# Editing an antibody Fv against a bacterial secondary thiamine-phosphate synthase enzyme

The target is a bacterial secondary thiamine-phosphate synthase enzyme, possibly a single domain of it. All structures and binding outcomes here are computational estimates, and none has been measured.

Target sequence: MEYLLKTKQEQEFIDITALVRETVRKNNVKDGMAVIFIPHTTAGVTINENADPDVVEDILAGLNKAFPRQNGYLHIEGNSHAHIKASLMGSSCNVIIENRELKLGTWQGIYFCEFDGPRNRKVYIKVFRYI

Starting design: VH: EVKLEESGGGLVQPGGSMKLSCAASGFAFSTREFDWVRQSPEKGLEWVAEIDFGDNDIAIHYAESVKGRFTVSRDDSKSSVYLQMNSLRAEDTGIYYCSGTAEWYWGQGTLVTVSA VL: QVVLTQSPGIMSASPGEKVTITCSASSSVFLYYWFQQKPGTSPKLWIYSVDKLASGVPARFRGSGSGTSYSLTISRMEAEDAATYYCQQEQSYVWTFGGGTKLEIK

Predicted structure:
Amino acid sequence: MEYLLKTKQEQEFIDITALVRETVRKNNVKDGMAVIFIPHTTAGVTINENADPDVVEDILAGLNKAFPRQNGYLHIEGNSHAHIKASLMGSSCNVIIENRELKLGTWQGIYFCEFDGPRNRKVYIKVFRYI
Amino acid sequence: EVKLEESGGGLVQPGGSMKLSCAASGFAFSTREFDWVRQSPEKGLEWVAEIDFGDNDIAIHYAESVKGRFTVSRDDSKSSVYLQMNSLRAEDTGIYYCSGTAEWYWGQGTLVTVSA
Amino acid sequence: QVVLTQSPGIMSASPGEKVTITCSASSSVFLYYWFQQKPGTSPKLWIYSVDKLASGVPARFRGSGSGTSYSLTISRMEAEDAATYYCQQEQSYVWTFGGGTKLEIK
């Protein structure tokens, strides 16, 4: 399934856990795997704490310190920091499904990670049944 | 200072055509998406069309009520977005807003009246 | 397409009163947005991604909800909060707005 997200900030993490749960529910999968894929070079996906919003703030602060907007980069568009950050998050993640539930830890959420927004972005969520 | 300014509205007969313009300034136009949203007393706010950005294959989406009649376009060299409206109907009457950068910025609107 | 129904259509509140405006969806949506509009002006993005306040929005505003039921709450009404509020969603490639809630000061 393909979903459209419009991001509202230059950099932001959007908790898409509910969207993945909805996709699992719509496909009526009891046991299997959910695959989340981000078809963009300046956005990614990761699993991290979604209970304390300070965690996301600290992740972004740390990434910005390590990979500032300007650092002698060659890319003419001036967004190399976003490409690096997206590469570090990765473009996909997998989540186990058991008893119709995502097997996430108590504190884990699935984040869409925007590094060059605001933009219209795509998220692919594919659900596979256990054979 | 970011500014969006709509123009081209006015009175038009049913079945007629009209082209709206949205002039943008104060930001990097070529890396921003834009939307047309209209407003009437009867229907409130109603999304009309969206145009994304890019080199080729620019994504364009329309509300069902305007598909086949309206065409959105952009000219990055003029920092402008356009809405070509054909086969106009009384229900198309309203204030047309240009909205940019994920709805953070809105113009003042331009009034379109479709009346015999 | 997703139909958004706002309630109430019109309401009044005294200064200091708690205000709640609701938005119901015909099917489950992921992210809701709120816009404020005062007479003679364009809409302004007010609350995005359910519960995040747009720049310059006072902390007395709150967005909340999930699934098909979302709300905008003002903890203590102020005169400047009198406006029309629209909920909106962007899921499913088509935007829809609620019919609006006109909030008046008593």

Binder residues carry H: (heavy chain) or L: (light chain), and unprefixed residues belong to the target. Numbering runs sequentially along each chain.

The starting design surrounds two target lysines with acidic side chains. Lys6 forms salt bridges with H:Glu33, H:Asp35, H:Glu50 and H:Glu103, while Lys8 pairs with H:Glu103 and L:Glu90. On one flank, CDR-H2 meets Arg119 and Asn120. On the other, L:Phe30 rests in a largely hydrophobic patch formed by Leu5, Ile14, Asp15, Ile16 and Leu19.

## Mutant 1

With H:p.Trp104Val and L:p.Leu31Tyr, predicted binding is much weaker than for the starting design. In CDR-H3, valine still touches Lys8 and reaches Pro118, but lacks the tryptophan's hydrogen bond to the Lys8 backbone. L:Tyr31 leans on Leu5, which the leucine only grazed. Lys6 loses its salt bridges to H:Glu33, H:Asp35 and H:Glu50. Either edit could be responsible.

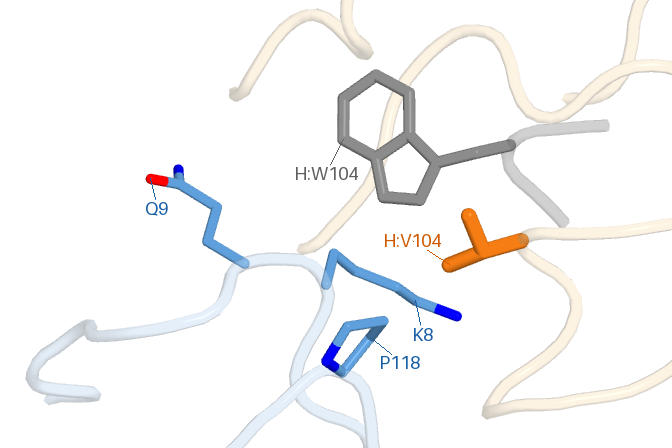
H:p.Trp104Val beside Lys8, Gln9 and Pro118, with the old side chain gray, the new one orange and target residues blue. Here and below, any dashes link polar atoms that lie close in one sampled model; the discussion ignores those that don't recur across predictions.

## Mutant 2

The pair H:p.Asp52Leu and L:p.Ser28Lys is strongly disfavored by the calculation. Leucine cannot make the aspartate's hydrogen bond from CDR-H2 to Asn120, and lysine replaces a CDR-L1 serine that skimmed Glu22. The complex cannot be modelled reliably, so the cause stays open.

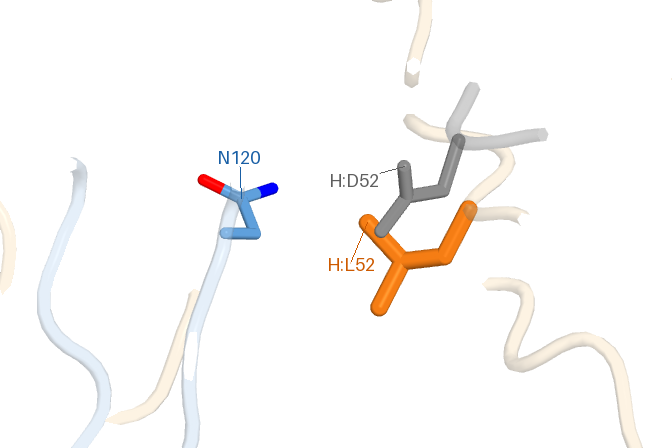
H:p.Asp52Leu near Asn120.

## Mutant 3

L:p.Phe30Tyr comes out behind in the prediction. The added hydroxyl comes with a hydrogen bond to the Leu4 backbone. The ring keeps Leu5 and Leu19 but leaves Ile14, Asp15 and Ile16. Nonpolar coverage of this patch seems worth more than the new polar bond.

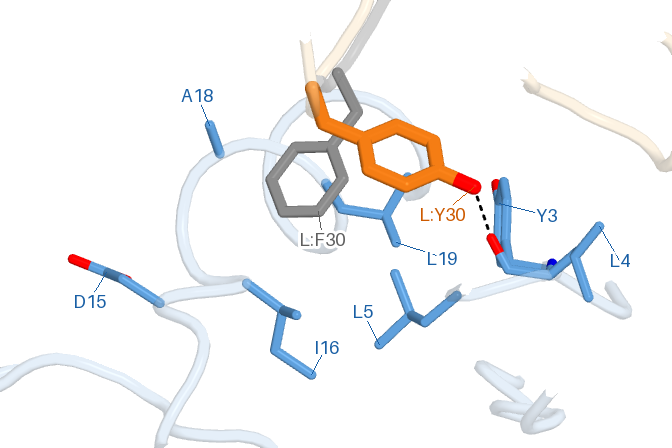
L:p.Phe30Tyr with Leu4, Leu5, Ile16, Leu19 and their neighbors.

## Mutant 4

H:p.Asp52Tyr is predicted to be neutral. Tyrosine lies against Arg119 and Asn120 and hydrogen-bonds to the Asn120 backbone, replacing the aspartate's bond to that residue. H:Asp55 gains a salt bridge to Arg119, while H:Phe53 loses contact with it. The exchanges may cancel, and the starting design remains the running best.

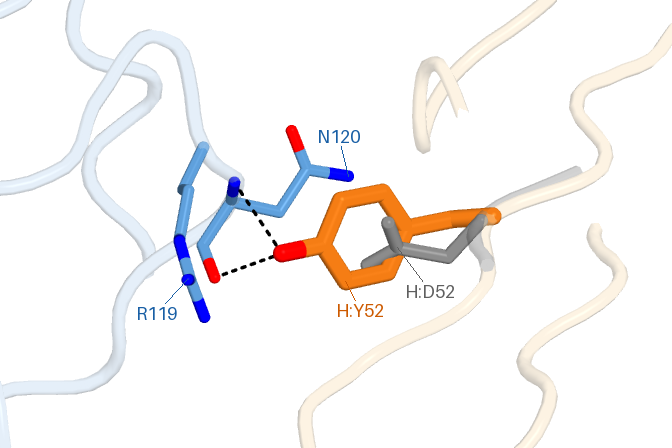
H:p.Asp52Tyr beside Arg119 and Asn120.

## Mutant 5

For L:p.Phe30Trp with L:p.Tyr48Trp, the predicted effect is strongly negative. L:Phe30 covered the hydrophobic patch, and framework residue L:Tyr48 lay along Lys8 and hydrogen-bonded to Gln9. The larger indoles may fit poorly, but no trustworthy pose emerges to show which matters.

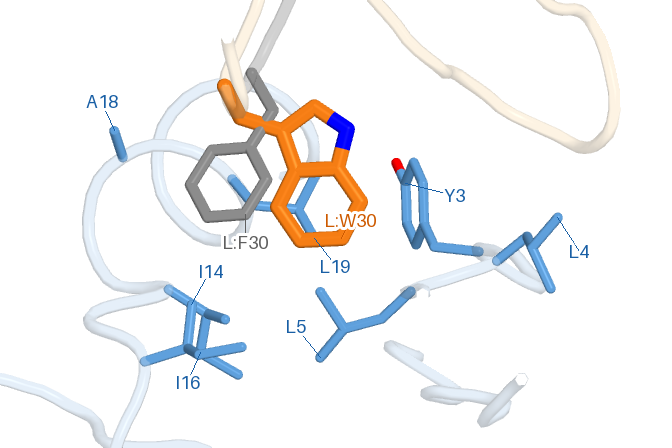
L:p.Phe30Trp near Leu5, Ile14, Ile16 and Leu19.

## Mutant 6

The combination of H:p.Glu33Pro, H:p.Ala102Asn and L:p.Ala54Met is favored by the calculation and becomes the running best. In CDR-H3, asparagine keeps the alanine's backbone hydrogen bond to Lys8 and adds bonds to the backbones of Thr7 and Arg119. Its small amide suits exposed main-chain groups.

In CDR-H1, proline gives up the glutamate's salt bridge to Lys6 and nestles against Asn120. H:Glu103 also releases Lys6, which L:Trp95 now touches. L:54 stays clear of the target before and after. The new hydrogen bonds plausibly explain the gain, although no edit is tested alone.

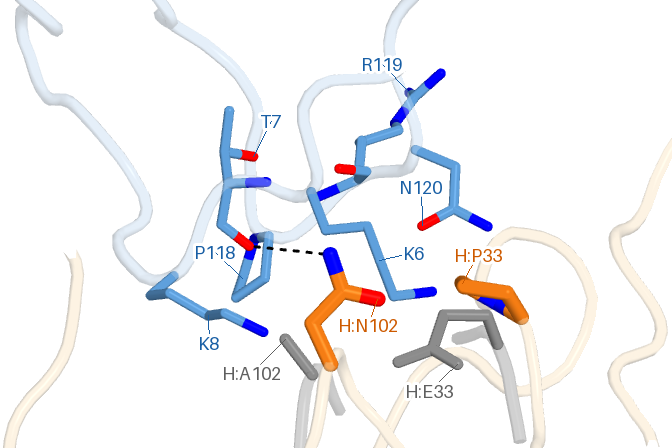
H:p.Ala102Asn and H:p.Glu33Pro amid Lys6, Thr7, Lys8, Pro118, Arg119 and Asn120.

## Mutant 7

Adding H:p.Thr31Ala and L:p.Leu31Tyr leaves the design far behind in the prediction. H:31 only brushes Arg119 with either side chain. L:Tyr31 reaches Ile14 and hydrogen-bonds to the Asp15 backbone, but L:Phe30 loses Leu5, Ile14 and Ile16. The tyrosine may be crowding out its neighbor.

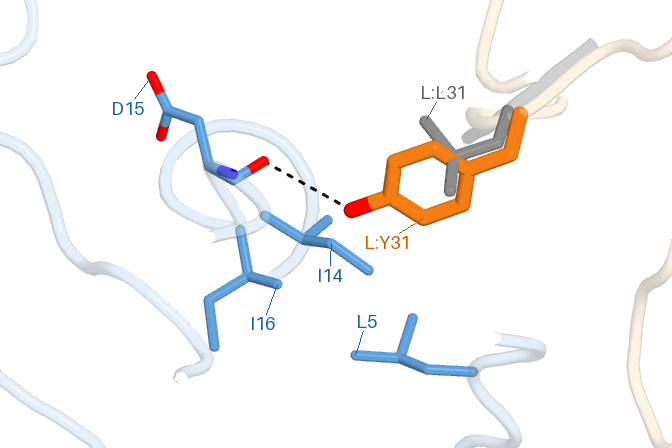
L:p.Leu31Tyr beside Leu5, Ile14, Asp15 and Ile16.

## Mutant 8

Alone, L:p.Leu31Tyr is predicted to be highly deleterious. Tyrosine engages Leu5, Ile14 and the Asp15 backbone, whereas leucine hardly met the surface. L:Phe30 again loses Leu5, Ile14 and Ile16, and now touches Glu22. This edit is therefore sufficient for a large predicted loss, probably because its own contacts come at the expense of a better placed ring.

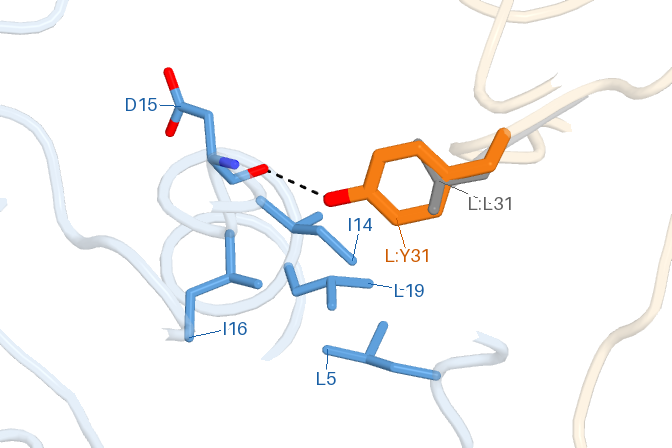
L:p.Leu31Tyr with Leu5, Ile14, Asp15, Ile16 and Leu19.

## Mutant 9

L:p.Tyr33Phe and L:p.Tyr93Ser together make predicted binding much weaker. L:Phe33 retains the contact with Lys8. In CDR-L3, the short serine loses the tyrosine's hydrogen bond to Glu2 and scarcely reaches Leu4. H:Glu50 also loses its salt bridge to Lys6. The contacts point toward L:93, though the edits are not separated.

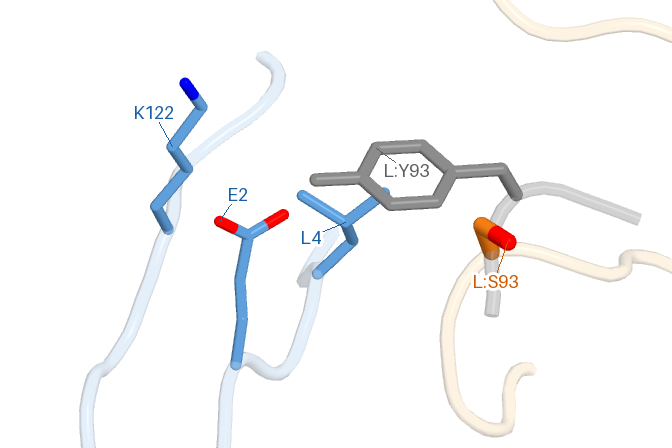
L:p.Tyr93Ser near Glu2, Leu4 and Lys122.

## Mutant 10

The calculation strongly disfavors H:p.Pro33Tyr, H:p.Asn102Tyr and L:p.Tyr93Trp in combination. H:Tyr33 extends beyond Asn120 to Lys6 and Arg119. H:Tyr102 keeps Pro118 but loses the hydrogen bonds to Thr7, Lys8 and Arg119, and H:Trp104 loses its bond to the Lys8 backbone. L:Trp93 touches Leu4 without bonding to Glu2. Aromatic bulk appears to be a poor substitute for these polar links.

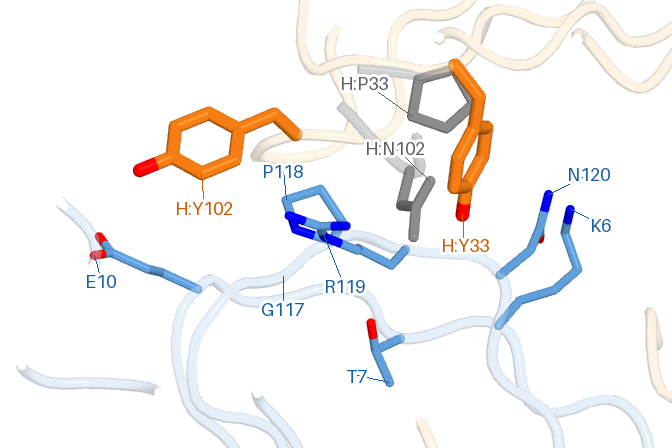
H:p.Asn102Tyr and H:p.Pro33Tyr near Lys6, Thr7, Pro118, Arg119 and Asn120, with the old binder superposed on the new pose.

## Mutant 11

With H:p.Phe53Glu, predicted binding is stronger, and this becomes the running best. The CDR-H2 phenylalanine lay against Arg119, while the glutamate makes no persistent target contact. Nearby, H:Asp52 settles against Asn120 and H:Trp104 against Pro118. The contacts do not clearly explain the gain, though negative charge may suit the arginine's surroundings.

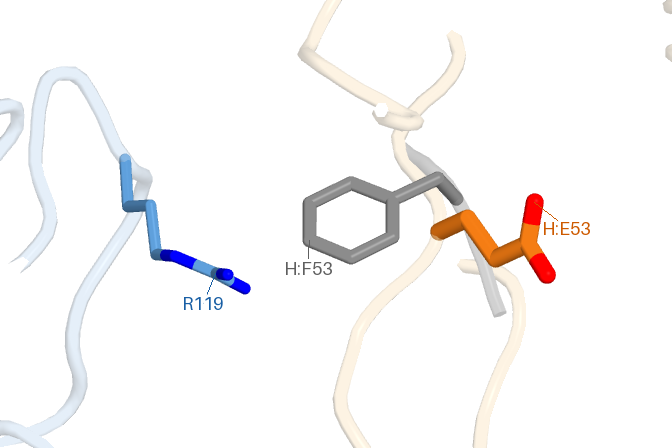
H:p.Phe53Glu near Arg119.

## Mutant 12

H:p.Asp57Gly with H:p.Ile58Tyr comes out ahead in the prediction, and both edits join the running best. Neither CDR-H2 position holds a contact with the target before or after. However, H:Glu53 and H:Asp55 now form salt bridges with Arg119, and H:Asn56 hydrogen-bonds to the Asn120 backbone. The effect looks indirect: glycine's flexibility or the tyrosine's bulk may reposition the loop.

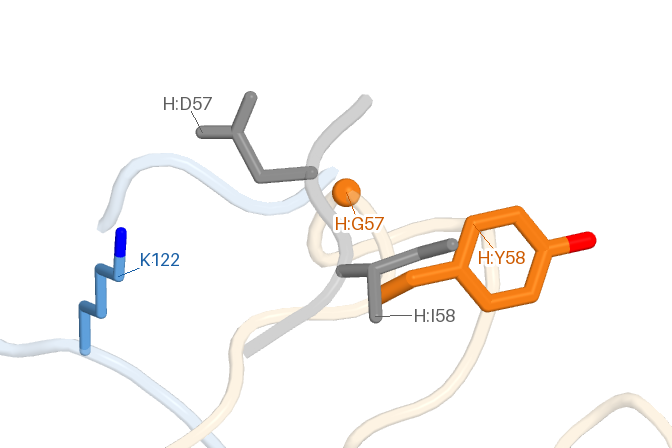
H:p.Asp57Gly and H:p.Ile58Tyr, shown with Lys122.

## Mutant 13

The predicted effect of H:p.Thr31His with L:p.Leu31Phe is negative. Histidine gains a hydrogen bond to Glu77, where threonine only skimmed Pro118 and Arg119. L:Phe31 touches Ile14, and L:Phe30 loses Leu5, Ile14 and Ile16. This echoes the tyrosine at L:31, suggesting that the ring causes the displacement even without a hydroxyl.

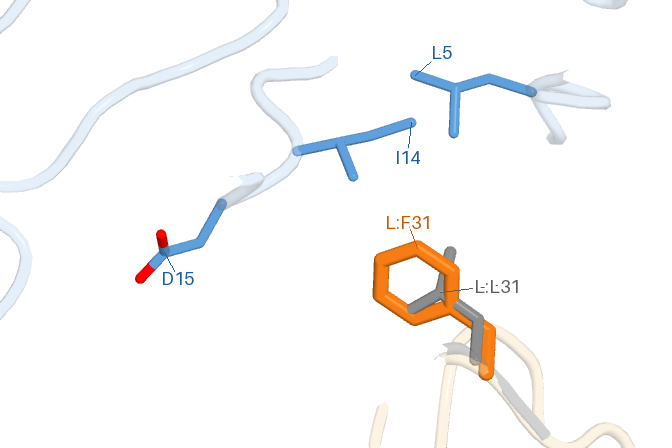
L:p.Leu31Phe beside Leu5, Ile14 and Asp15.

## Mutant 14

H:p.Asp52Phe plus H:p.Thr101Leu is predicted to be strongly deleterious. Phenylalanine touches Leu4 and Asn120 but cannot keep the aspartate's hydrogen bond. H:Leu101 meets Pro118, as threonine did. The H:Glu53 salt bridge to Arg119 and the H:Asn102 hydrogen bond to Lys6 both disappear. Since tyrosine was tolerated earlier, H:52 may prefer a hydrogen-bonding side chain, but leucine and phenylalanine were each tried only alongside another edit.

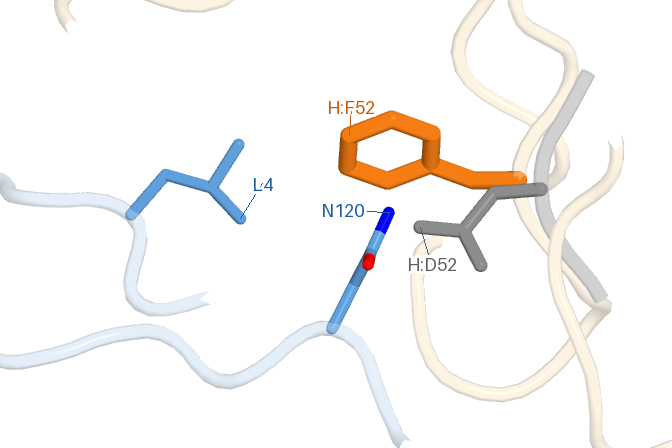
H:p.Asp52Phe beside Leu4 and Asn120.

## Mutant 15

Combining H:p.Thr31Ala, L:p.Leu31Phe and L:p.Glu90Asp gives much weaker predicted binding. H:Ala31 remains peripheral, and the shorter L:Asp90 preserves both the Lys6 contact and the Lys8 salt bridge. L:Phe31 takes over Leu5 and Ile14 from L:Phe30, while H:Asn102 loses its bond to Lys6. Displacement of L:Phe30 probably contributes, though the other edits may too.

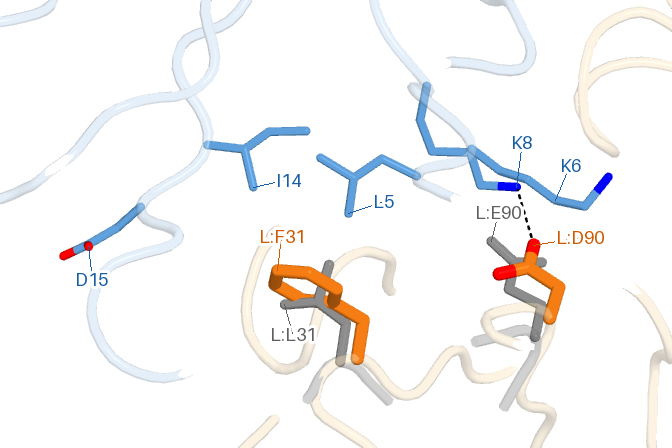
L:p.Glu90Asp and L:p.Leu31Phe with Leu5, Lys6, Lys8, Ile14 and Asp15.

## The final design

Mutant 12 is the best overall, with a confidently modelled interface and much stronger predicted binding than the start. It carries H:p.Glu33Pro, H:p.Phe53Glu, H:p.Asp57Gly, H:p.Ile58Tyr, H:p.Ala102Asn and L:p.Ala54Met.

Final design: VH: EVKLEESGGGLVQPGGSMKLSCAASGFAFSTRPFDWVRQSPEKGLEWVAEIDEGDNGYAIHYAESVKGRFTVSRDDSKSSVYLQMNSLRAEDTGIYYCSGTNEWYWGQGTLVTVSA VL: QVVLTQSPGIMSASPGEKVTITCSASSSVFLYYWFQQKPGTSPKLWIYSVDKLMSGVPARFRGSGSGTSYSLTISRMEAEDAATYYCQQEQSYVWTFGGGTKLEIK

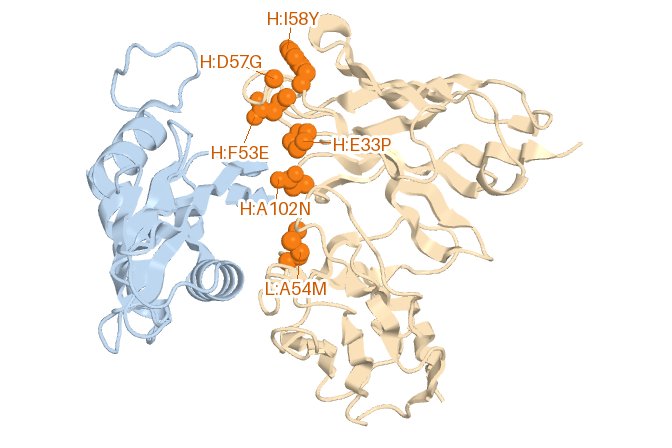
The whole final complex, with the target pale blue, the binder pale orange and side chains that differ from the start as orange spheres.

## What the target wants

The predictions favor acidic partners for the target's basic residues: H:Glu50 for Lys6, H:Glu103 and L:Glu90 for Lys8, and H:Glu53 and H:Asp55 for Arg119. Not every salt bridge is needed, since the favored designs do without H:Glu33.

The best modelled interface also has a small amide at H:102 bonding to the target backbone, with H:Trp104 and L:Tyr48 holding Lys8 and Gln9. A hydrogen-bonding side chain at H:52 meets Asn120, and tyrosine at L:93 spans Glu2 and Leu4. CDR-H2 positions outside the interface may help align these contacts, although much of this evidence comes from combined edits.

At the hydrophobic patch, the predictions favor phenylalanine at L:30 with leucine beside it at L:31. They argue against tyrosine at L:30, aromatic rings at L:31, and added bulk that costs the hydrogen bonds around Thr7, Lys8 and Arg119.